Designing a minibinder for a Planctomycetota sigma factor

The starting design is a 63-residue minibinder with two helices joined by a loop. It lies against a largely helical RNA polymerase sigma factor from Planctomycetota, whose sequence here may cover just one domain. Every structure and outcome below is a computer prediction, with no laboratory measurement behind it.

Target sequence: MTQRLNDAQFVEKLTAVQLRLRSYAISLVRSPSDADDILQNASLTLWNKRGDYDATREFFPWACGIVLIEVHRHRRKYATDKLMFSGPLIDTLAAEYVEQSDELENRVKTLQKCVAKLDEKDRVLLKERYASGFKPKEMSRRRGCPITTLYSALSRIRGLLQRCVESTLAQEAHR

Starting binder: MKQEIKDKLEDELFDLMIMMVMYASDEDVDEEKKEERYVQLRKVANRLSIIIKEFEEELEEEQ

Modelled complex:
């Protein structure tokens, strides 16, 4: 059986998913400000199409469909002025969206701040290991140092980052 | 056994997070390629974080 919401019930549903919709929109664009613009337009569209929502179905996936339409419209409108994800990439990202990205994104942003606190030599070592993809044996050969020295350095840096992230997140939770 | 698996998954997740941070800042890589790679890493990291949370909840229930 098809069910429809009254206006108050619809507002309640929409309000409940606002943060989740923002995370979804952010995952589909390069700039958080674009996501905010898209959500503003999407909220108007969601309201105008509220009569199309079948209350027996989950609200968040239905709302995500409308957000995705607005992401594509935003891309078409601004593609020549801004660097944007391609349409096929947006569709792939939307199809593979995994909820709970807000927690992971916060951890990654915190890690970025922690990496910025490292000595430059430690950051270079991380870049070689994690961005350039060199294995410790290759790094040892290229640098002319013992492999055990590299393992010890990487372990030390990793421990510093873990403690920094955990401490920073604990402080933010108390705000 | 479940705790050891969770610990190894946490290590893998942290490595993925480091990769995301360091790859995004790599000036030697084309900006478009950095974004495609970053999105792929984030997708894997998200899936892994969900698995870890499920293990965490199971361990708490067993206590």
């Amino acid at each position: 059986m098809t069910q429809r919401l009254n206006d108050a019930q619809f507002v309640e549903k929409l309000t409940a998913v606002q943060l989740r919709l923002r995370s979804y929109a952010i995952s589909l664009v390069r700039s958080p400000s674009d996501a905010d613009d898209i959500l503003q337009n999407a909220s108007l569209t969601l309201w105008n199409k509220r009569g199309d929502y079948d209350a027996t179905r989950e609200f968040f996936p239905w709302a995500c469909g409308i957000v995705l339409i607005e992401v594509h419209r935003h891309r078409r409108k601004y593609a020549t002025d801004k660097l944007m994800f391609s349409g096929p990439l947006i569709d792939t990202l939307a199809a593979e969206y995994v909820e709970q990205s807000d927690e992971l994104e916060n951890r990654v942003k915190t890690l970025q701040k922690c990496v910025a606190k490292l000595d430059e030599k430690d950051r270079v070592l991380l870049k070689e290991r994690y961005a350039s993809g060199f294995k410790p044996k290759e790094m040892s050969r290229r640098r002319g140092c013992p492999i055990t020295t590299l393992y010890s350095a990487l372990s030390r840096i990793r421990g510093l980052l873990q403690r920094c992230v955990e401490s920073t997140l604990a402080q933010e939770a108390h705000r | 056994m479940k705790q050891e698996i969770k610990d190894k998954l946490e290590d893998e997740l942290f490595d993925l997070m480091i990769m995301m941070v360091m790859y995004a800042s790599d000036e030697d890589v084309d900006e478009e390629k950095k974004e495609e790679r970053y999105v792929q890493l984030r997708k894997v990291a998200n899936r892994l974080s969900i698995i870890i949370k499920e293990f965490e909840e199971e361990l708490e229930e067993e206590q």

The binder's first helix lays Phe14, Met17, Ile18, Val21 and Met22 along a mostly nonpolar target surface that includes Leu111, Val115, Leu126, Tyr130 and Leu161. Its Asp11 and Asp15 form salt bridges with the target's Arg158. The second helix reaches the target's Arg30, Phe85, Leu93 and Glu96. Each design mutates the current lead, the best binder so far, and is compared with it.

1. What happens when F14A, in the first helix, comes with R47Q and K53T in the second? The design scores below the start. The binder's Phe14 rests against the target's Leu111, Arg158, Leu161 and Gln162, whereas alanine only grazes Arg158. Positions 47 and 53 have little contact to lose, so the missing ring is the likeliest cause, though it is not tested alone.

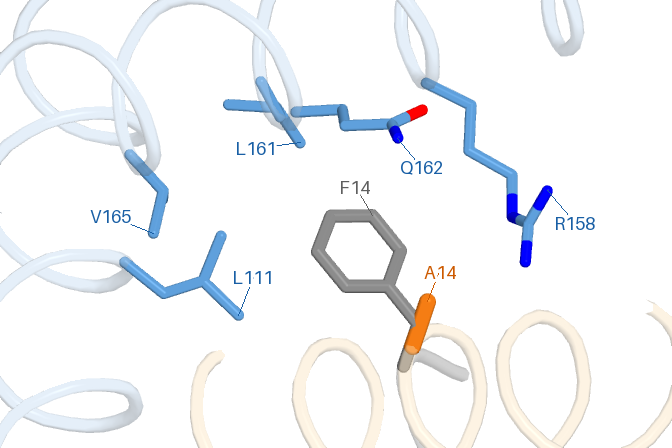
F14A near the target's Leu111, Arg158, Leu161 and Gln162, with the old side chain gray, the new one orange and target residues blue. Throughout, dashed lines are the polar contacts of just the one model drawn; the description keeps to bonds found in a majority of the models.

2. How does N46W fare in the second helix? It scores about level with the start. The binder's Asn46 only skims the target around Ser101, while tryptophan leans on the target's Ser27, Glu96 and Tyr97. Other contacts disappear, including that of binder Met17 with target Leu104, which may cancel any benefit from the larger ring.

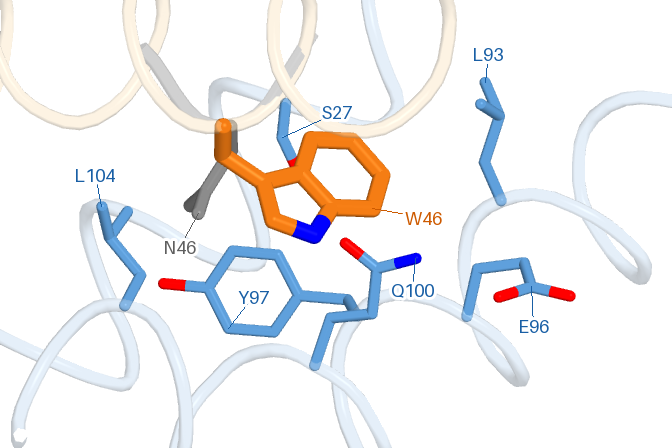
N46W with the target's Ser27, Glu96 and Tyr97, the old binder overlaid on the new pose.

3. What does V21N do in the first helix? It is expected to reduce affinity. The binder's Val21 nestles among the target's Leu111, Gln112 and Val115, and asparagine keeps only Gln112. A polar amide is probably a poor partner for the two hydrocarbon side chains.

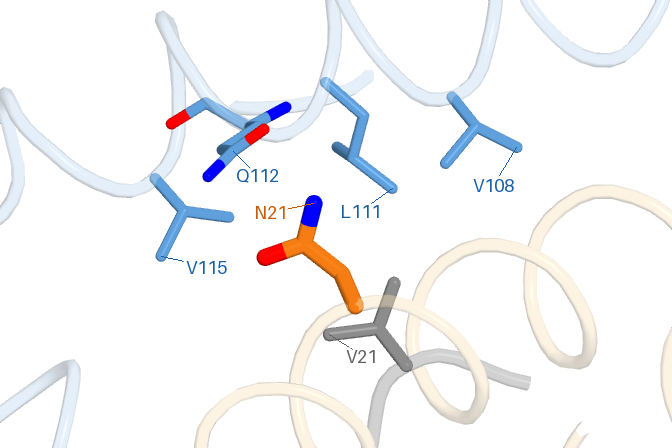
V21N beside the target's Leu111, Gln112 and Val115.

4. What about K53P, late in the second helix? This is a predicted loss. The binder's Lys53 merely brushes the target's Gln100 and Glu103, and proline makes no lasting contact, yet the whole binder shifts. Proline cannot donate a backbone hydrogen bond, so a disturbed helix is a plausible cause.

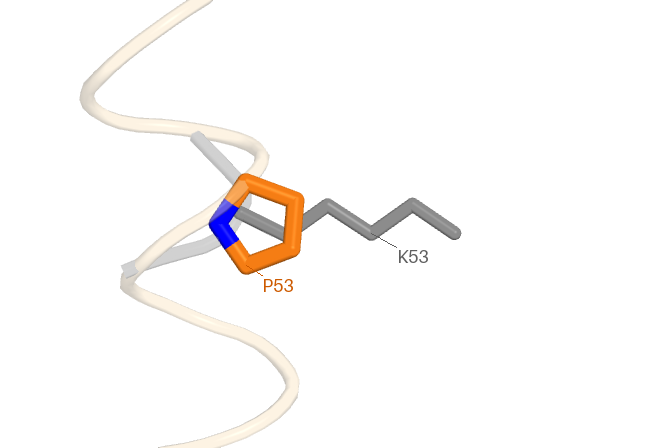
K53P, with the old binder overlaid on the new pose and no target residue close enough to draw.

5. Does M19K, in the first helix, make a difference? It scores above the start and becomes the current lead. Methionine and lysine both lie against the target's Tyr130, so the local contact does not explain the gain. The differences are in the second helix, where binder Glu35 and Tyr38 now meet target Leu19 and binder Glu36 pairs with target Arg22, while contacts with target Arg30 and Glu96 drop away.

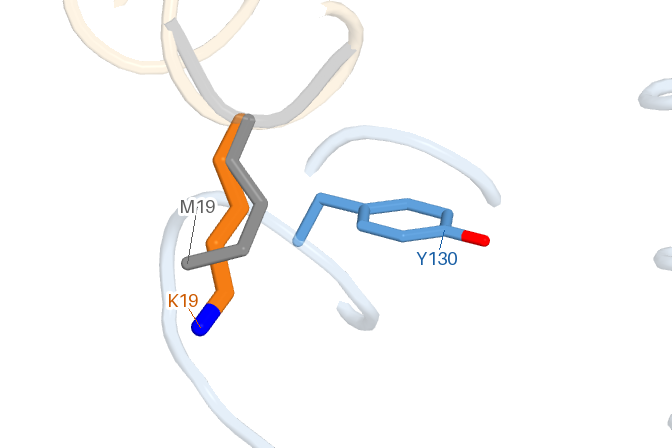
M19K next to the target's Tyr130, with the old binder overlaid on the new pose.

6. With Lys19 carried forward, what follows from D11T, D15Y and V21D, all in the first helix? The predicted loss is large, and the binder can no longer be placed reliably. The mutations remove the aspartates that pair with the target's Arg158 and put a charge where valine meets the target's Leu111 and Val115. Either could be costly, and their shares cannot be separated.

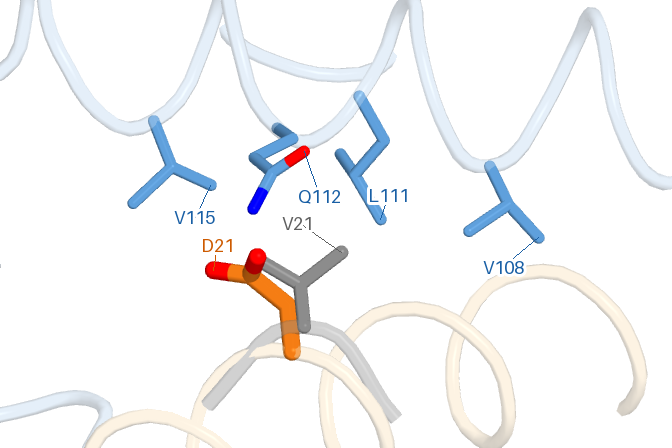
V21D with the target's Val108, Leu111, Gln112 and Val115.

7. How does E35Q, in the second helix, compare with the current lead? The score is essentially unchanged. Glutamate and glutamine both touch the target's Leu19, which suggests that this contact does not need a negative charge.

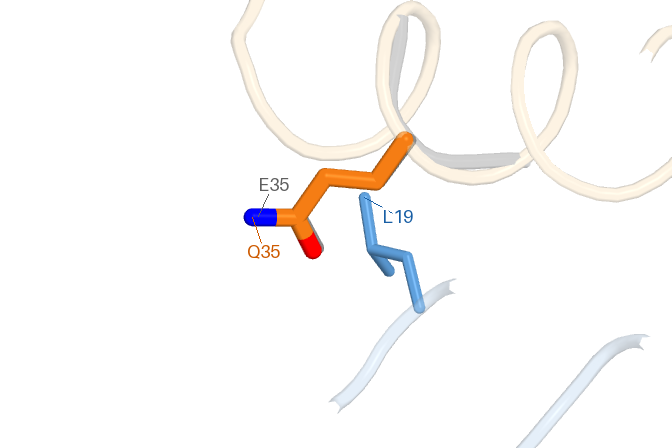
E35Q beside the target's Leu19.

8. What if E10K and F14M in the first helix join E35K in the second? The design scores far below the current lead. Methionine retains Phe14's contacts with the target's Arg158, Leu161 and Gln162 but misses Leu111, which the binder's Met17 also loses. Binder Lys10 gives up a faint contact with target Arg107, and binder Lys35 leaves target Leu19. A looser nonpolar core and two charge reversals may all contribute.

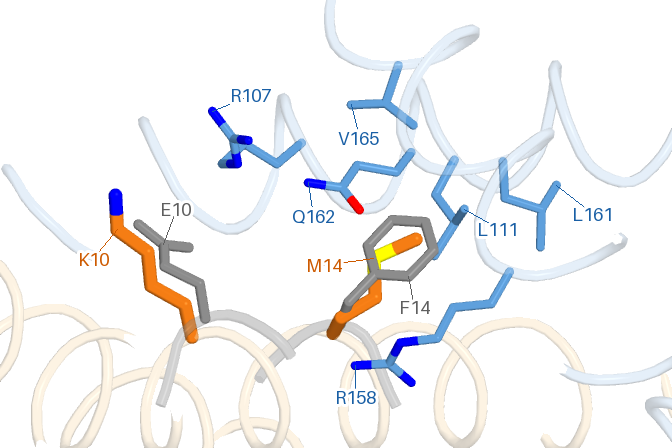
F14M and E10K near the target's Arg107, Leu111, Arg158 and Leu161.

9. What does K19E, a charge reversal in the first helix, bring? It is expected to hurt. Glutamate still touches the target's Tyr130, but the binder shifts, losing its second-helix contacts with target Leu19 and Arg22 and bringing its Arg37 near the like-charged target Arg30. Since methionine, lysine and glutamate all reach the tyrosine, their differences may have more to do with how the binder settles overall.

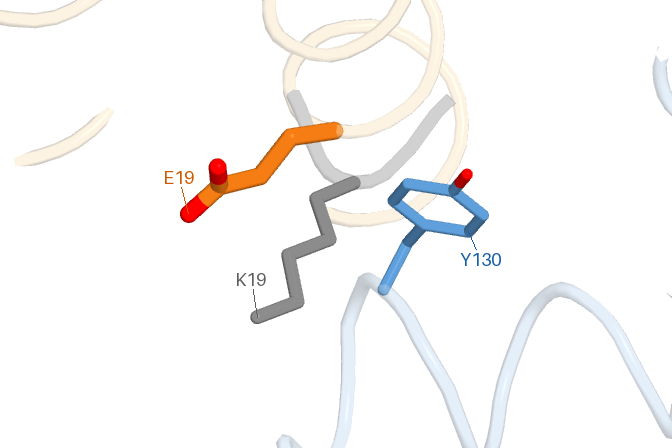
K19E next to the target's Tyr130.

10. How do Y23V in the first helix and R42T and K43G in the second fare together? They give a predicted gain, and all three enter the current lead. The binder's Arg42 bonds to the target's Ser101 and Glu105 but also crowds the positive Arg20, while threonine simply touches target Ser23. Glycine gives up Lys43's contacts with target Ile26 and Ser27 and makes a backbone hydrogen bond to Ser23. Valine only grazes target Ala131, where tyrosine rested. Less repulsion and a closer approach may help, but no mutation can be credited alone.

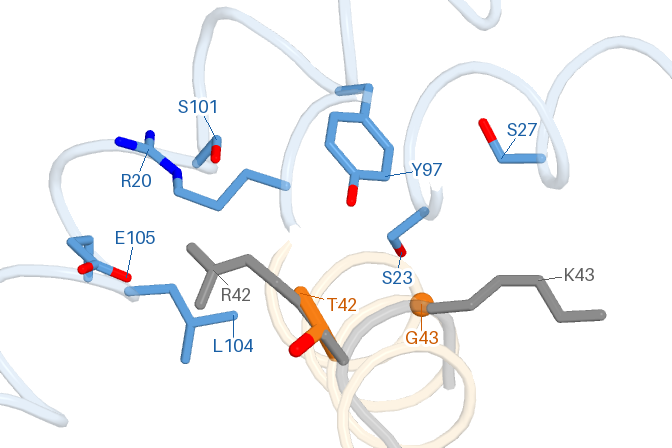
R42T and K43G with the target's Arg20, Ser23, Ser27, Ser101 and Glu105.

11. What comes of adding E36L, T42I and N46E to the second helix? The design scores about the same as the current lead. Isoleucine extends the contact at target Ser23 to Leu19 and Arg20, and glutamate adds a hydrogen bond to target Ser101. Leucine forfeits the salt bridge with target Arg22. These changes may offset one another, or each may matter little.

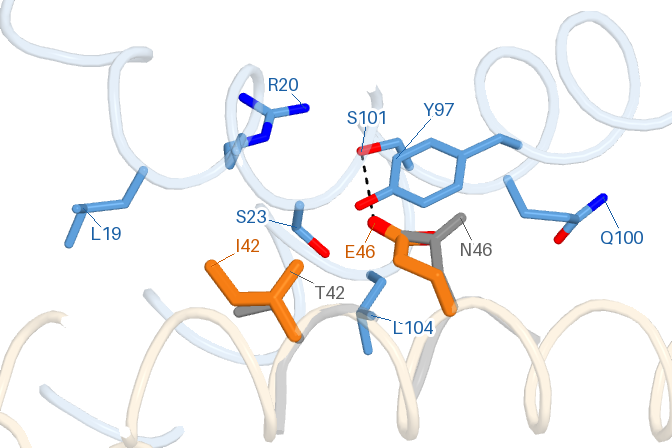
N46E and T42I near the target's Leu19, Arg20, Ser23, Tyr97 and Ser101.

12. What is the effect of Y38P in the second helix? It is predicted to be neutral. The binder's Tyr38 now only skims the target's Leu19 and Val108, and proline has no lasting partner. Elsewhere, binder Gln40 gains target Ile26 and Pro32 while other contacts fade. Proline may be easier to accommodate here, earlier in the helix, than at position 53.

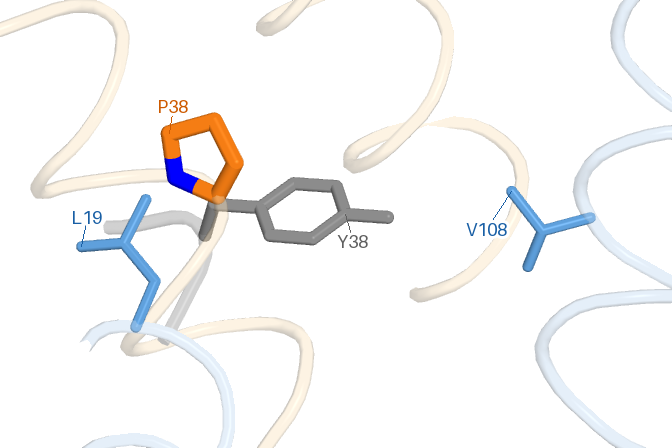
Y38P with the target's Leu19 and Val108.

13. Does D26N, in the binder's loop, matter? No real change in affinity is expected. Asparagine keeps aspartate's contact with the target's Ala131 but loses the salt bridge to Lys127. The binder's nearby Asp28 also pairs with that lysine, which may make the first bridge dispensable.

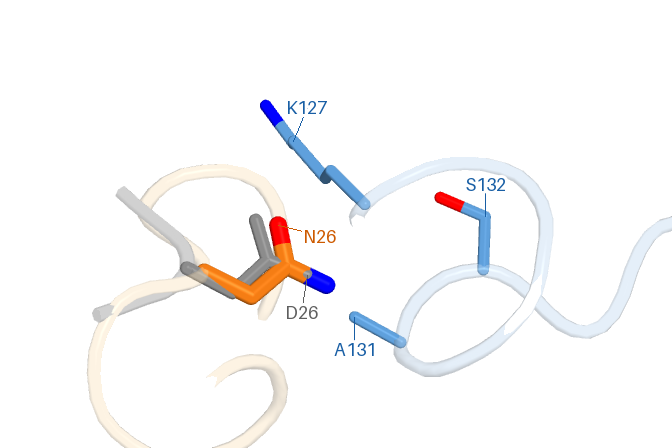
D26N near the target's Lys127, Ala131 and Ser132.

14. How does T42D do in the second helix? It scores on a par with the current lead. Threonine rests against the target's Ser23, and aspartate forms a hydrogen bond with it instead. Burying polar groups costs their bonds to water, so a new hydrogen bond need not yield a net gain.

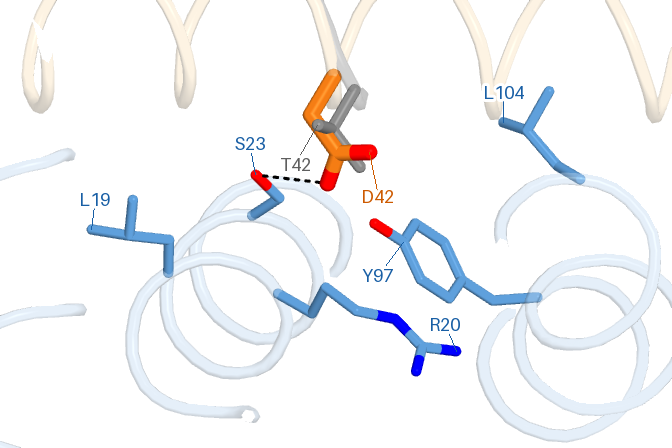
T42D with the target's Leu19, Arg20 and Ser23.

15. What does E54D change, late in the second helix? The score holds steady. The binder's Glu54 sits near the target's like-charged Glu96, and the shorter aspartate withdraws without finding another partner. Easing that repulsion in this way appears to achieve little.

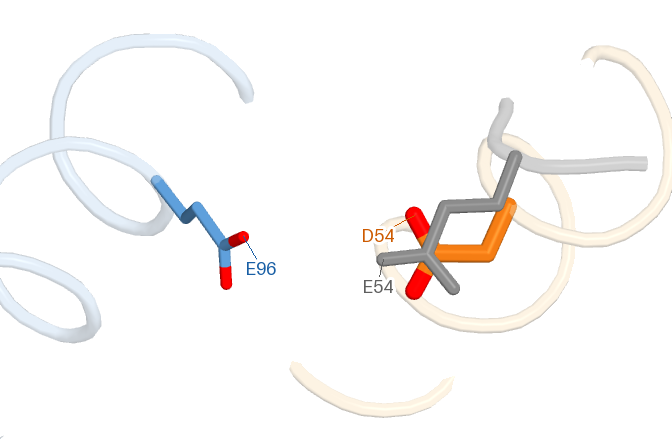
E54D beside the target's Glu96.

16. Where does A45M, in the second helix, leave the design? It is expected neither to help nor to hurt. Methionine touches the target's Leu104, as alanine does, while the binder's Met17 loses that same leucine. The extra bulk may just redistribute contacts, even though binder Tyr38 picks up target Arg20 and Glu105.

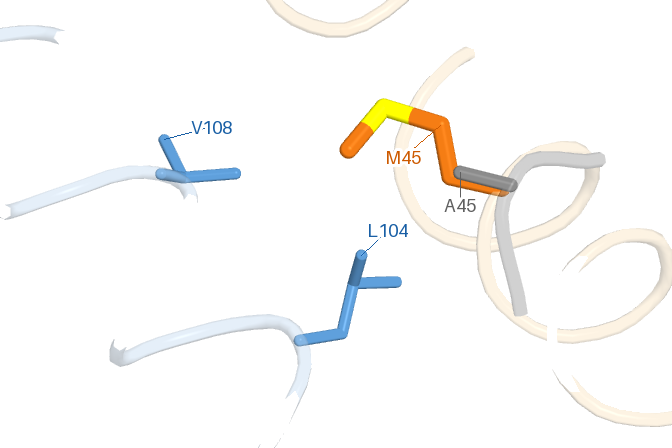
A45M near the target's Leu104 and Val108.

17. And L13R, in the first helix? It scores much like the current lead. The binder's Leu13 only brushes the target's Leu104 and Arg107, and arginine brings a like charge close to the latter. A long, flexible side chain at the margin of the interface can probably remain in water, softening the repulsion.

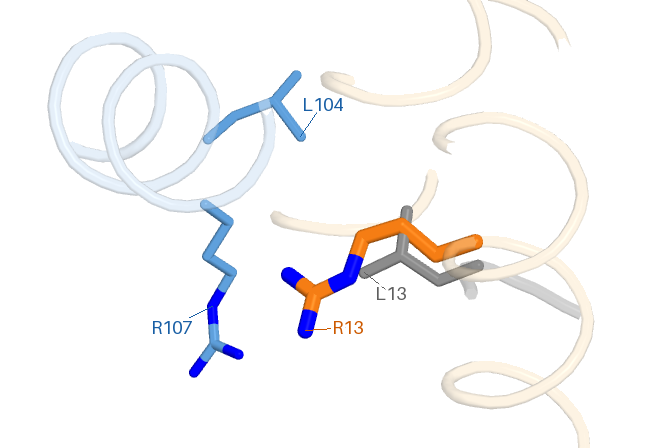
L13R with the target's Leu104 and Arg107.

18. What happens with E36V in the second helix? Predicted affinity stays about where it is. Valine just grazes the target's Arg22, with which glutamate forms a salt bridge. This single mutation suggests that the bridge, also lost in design 11, contributes little.

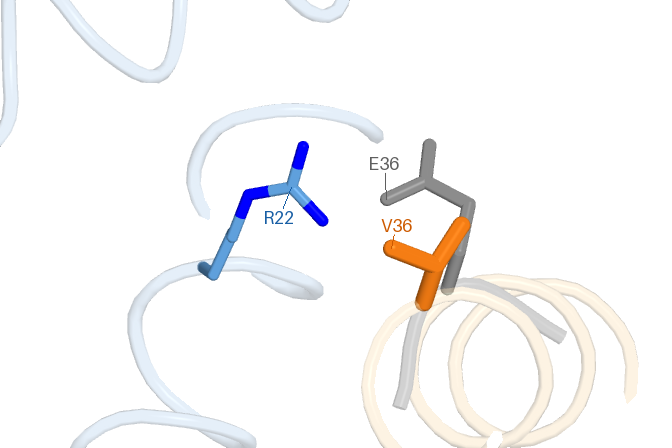
E36V beside the target's Arg22.

19. How does E54L fare in the second helix? It is expected to enhance affinity and becomes the current lead. Leucine removes the negative charge near the target's Glu96 and settles against Thr92. Binder Gln40 also gains a contact with target Ile26, and binder Arg47 bonds to that residue's backbone. Since aspartate also withdrew from Glu96 to no effect, the new contacts probably matter beyond any relief of repulsion.

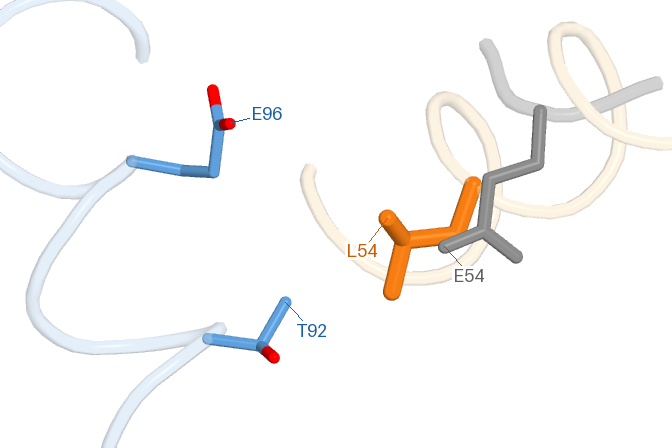
E54L with the target's Thr92 and Glu96.

The best design overall carries M19K, Y23V, R42T, K43G and E54L. It scores far above the start, and its interface is predicted with confidence.

Final binder: MKQEIKDKLEDELFDLMIKMVMVASDEDVDEEKKEERYVQLTGVANRLSIIIKLFEEELEEEQ

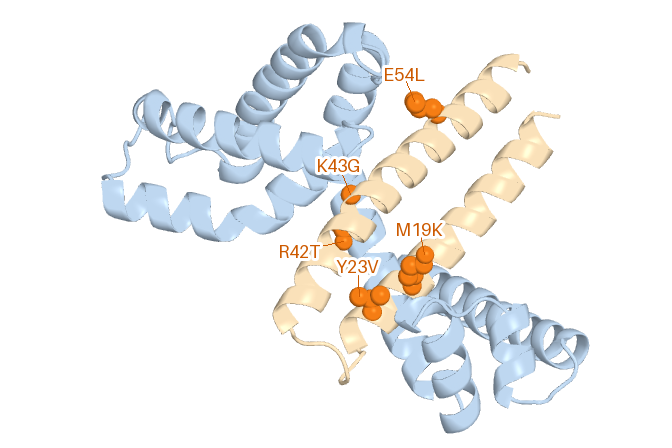
The final complex, with the target pale blue, the binder pale orange and the side chains that differ from the start as orange spheres.

Against this target, the predictions favor a first helix that covers the surface around the target's Leu111, Tyr130 and Leu161 with nonpolar side chains. Binder position 21 prefers valine to polar asparagine. Position 14 appears to want an aromatic ring, and positions 11 and 15 acids facing target Arg158, although these were changed only in combinations. The binder's Met17, Ile18 and Met22 complete that face but were never varied. At binder position 19, lysine scores above both methionine and glutamate.

On the second helix, the predictions favor the smaller Thr42 and Gly43 near the target's Ser23, introduced together with the binder's Val23, and leucine in place of an acid at position 54, beside target Thr92. In the final model, the binder's Asn46, Arg47, Ile50 and Lys53 support this side through hydrogen bonds, nonpolar contact and a salt bridge to target Glu96. Extra bulk at binder positions 45 and 46 brings no predicted gain, and the salt bridges from positions 26 and 36 look optional. The changes to avoid are polar or charged residues at position 21, a smaller side chain at 14, glutamate at 19 and proline at 53.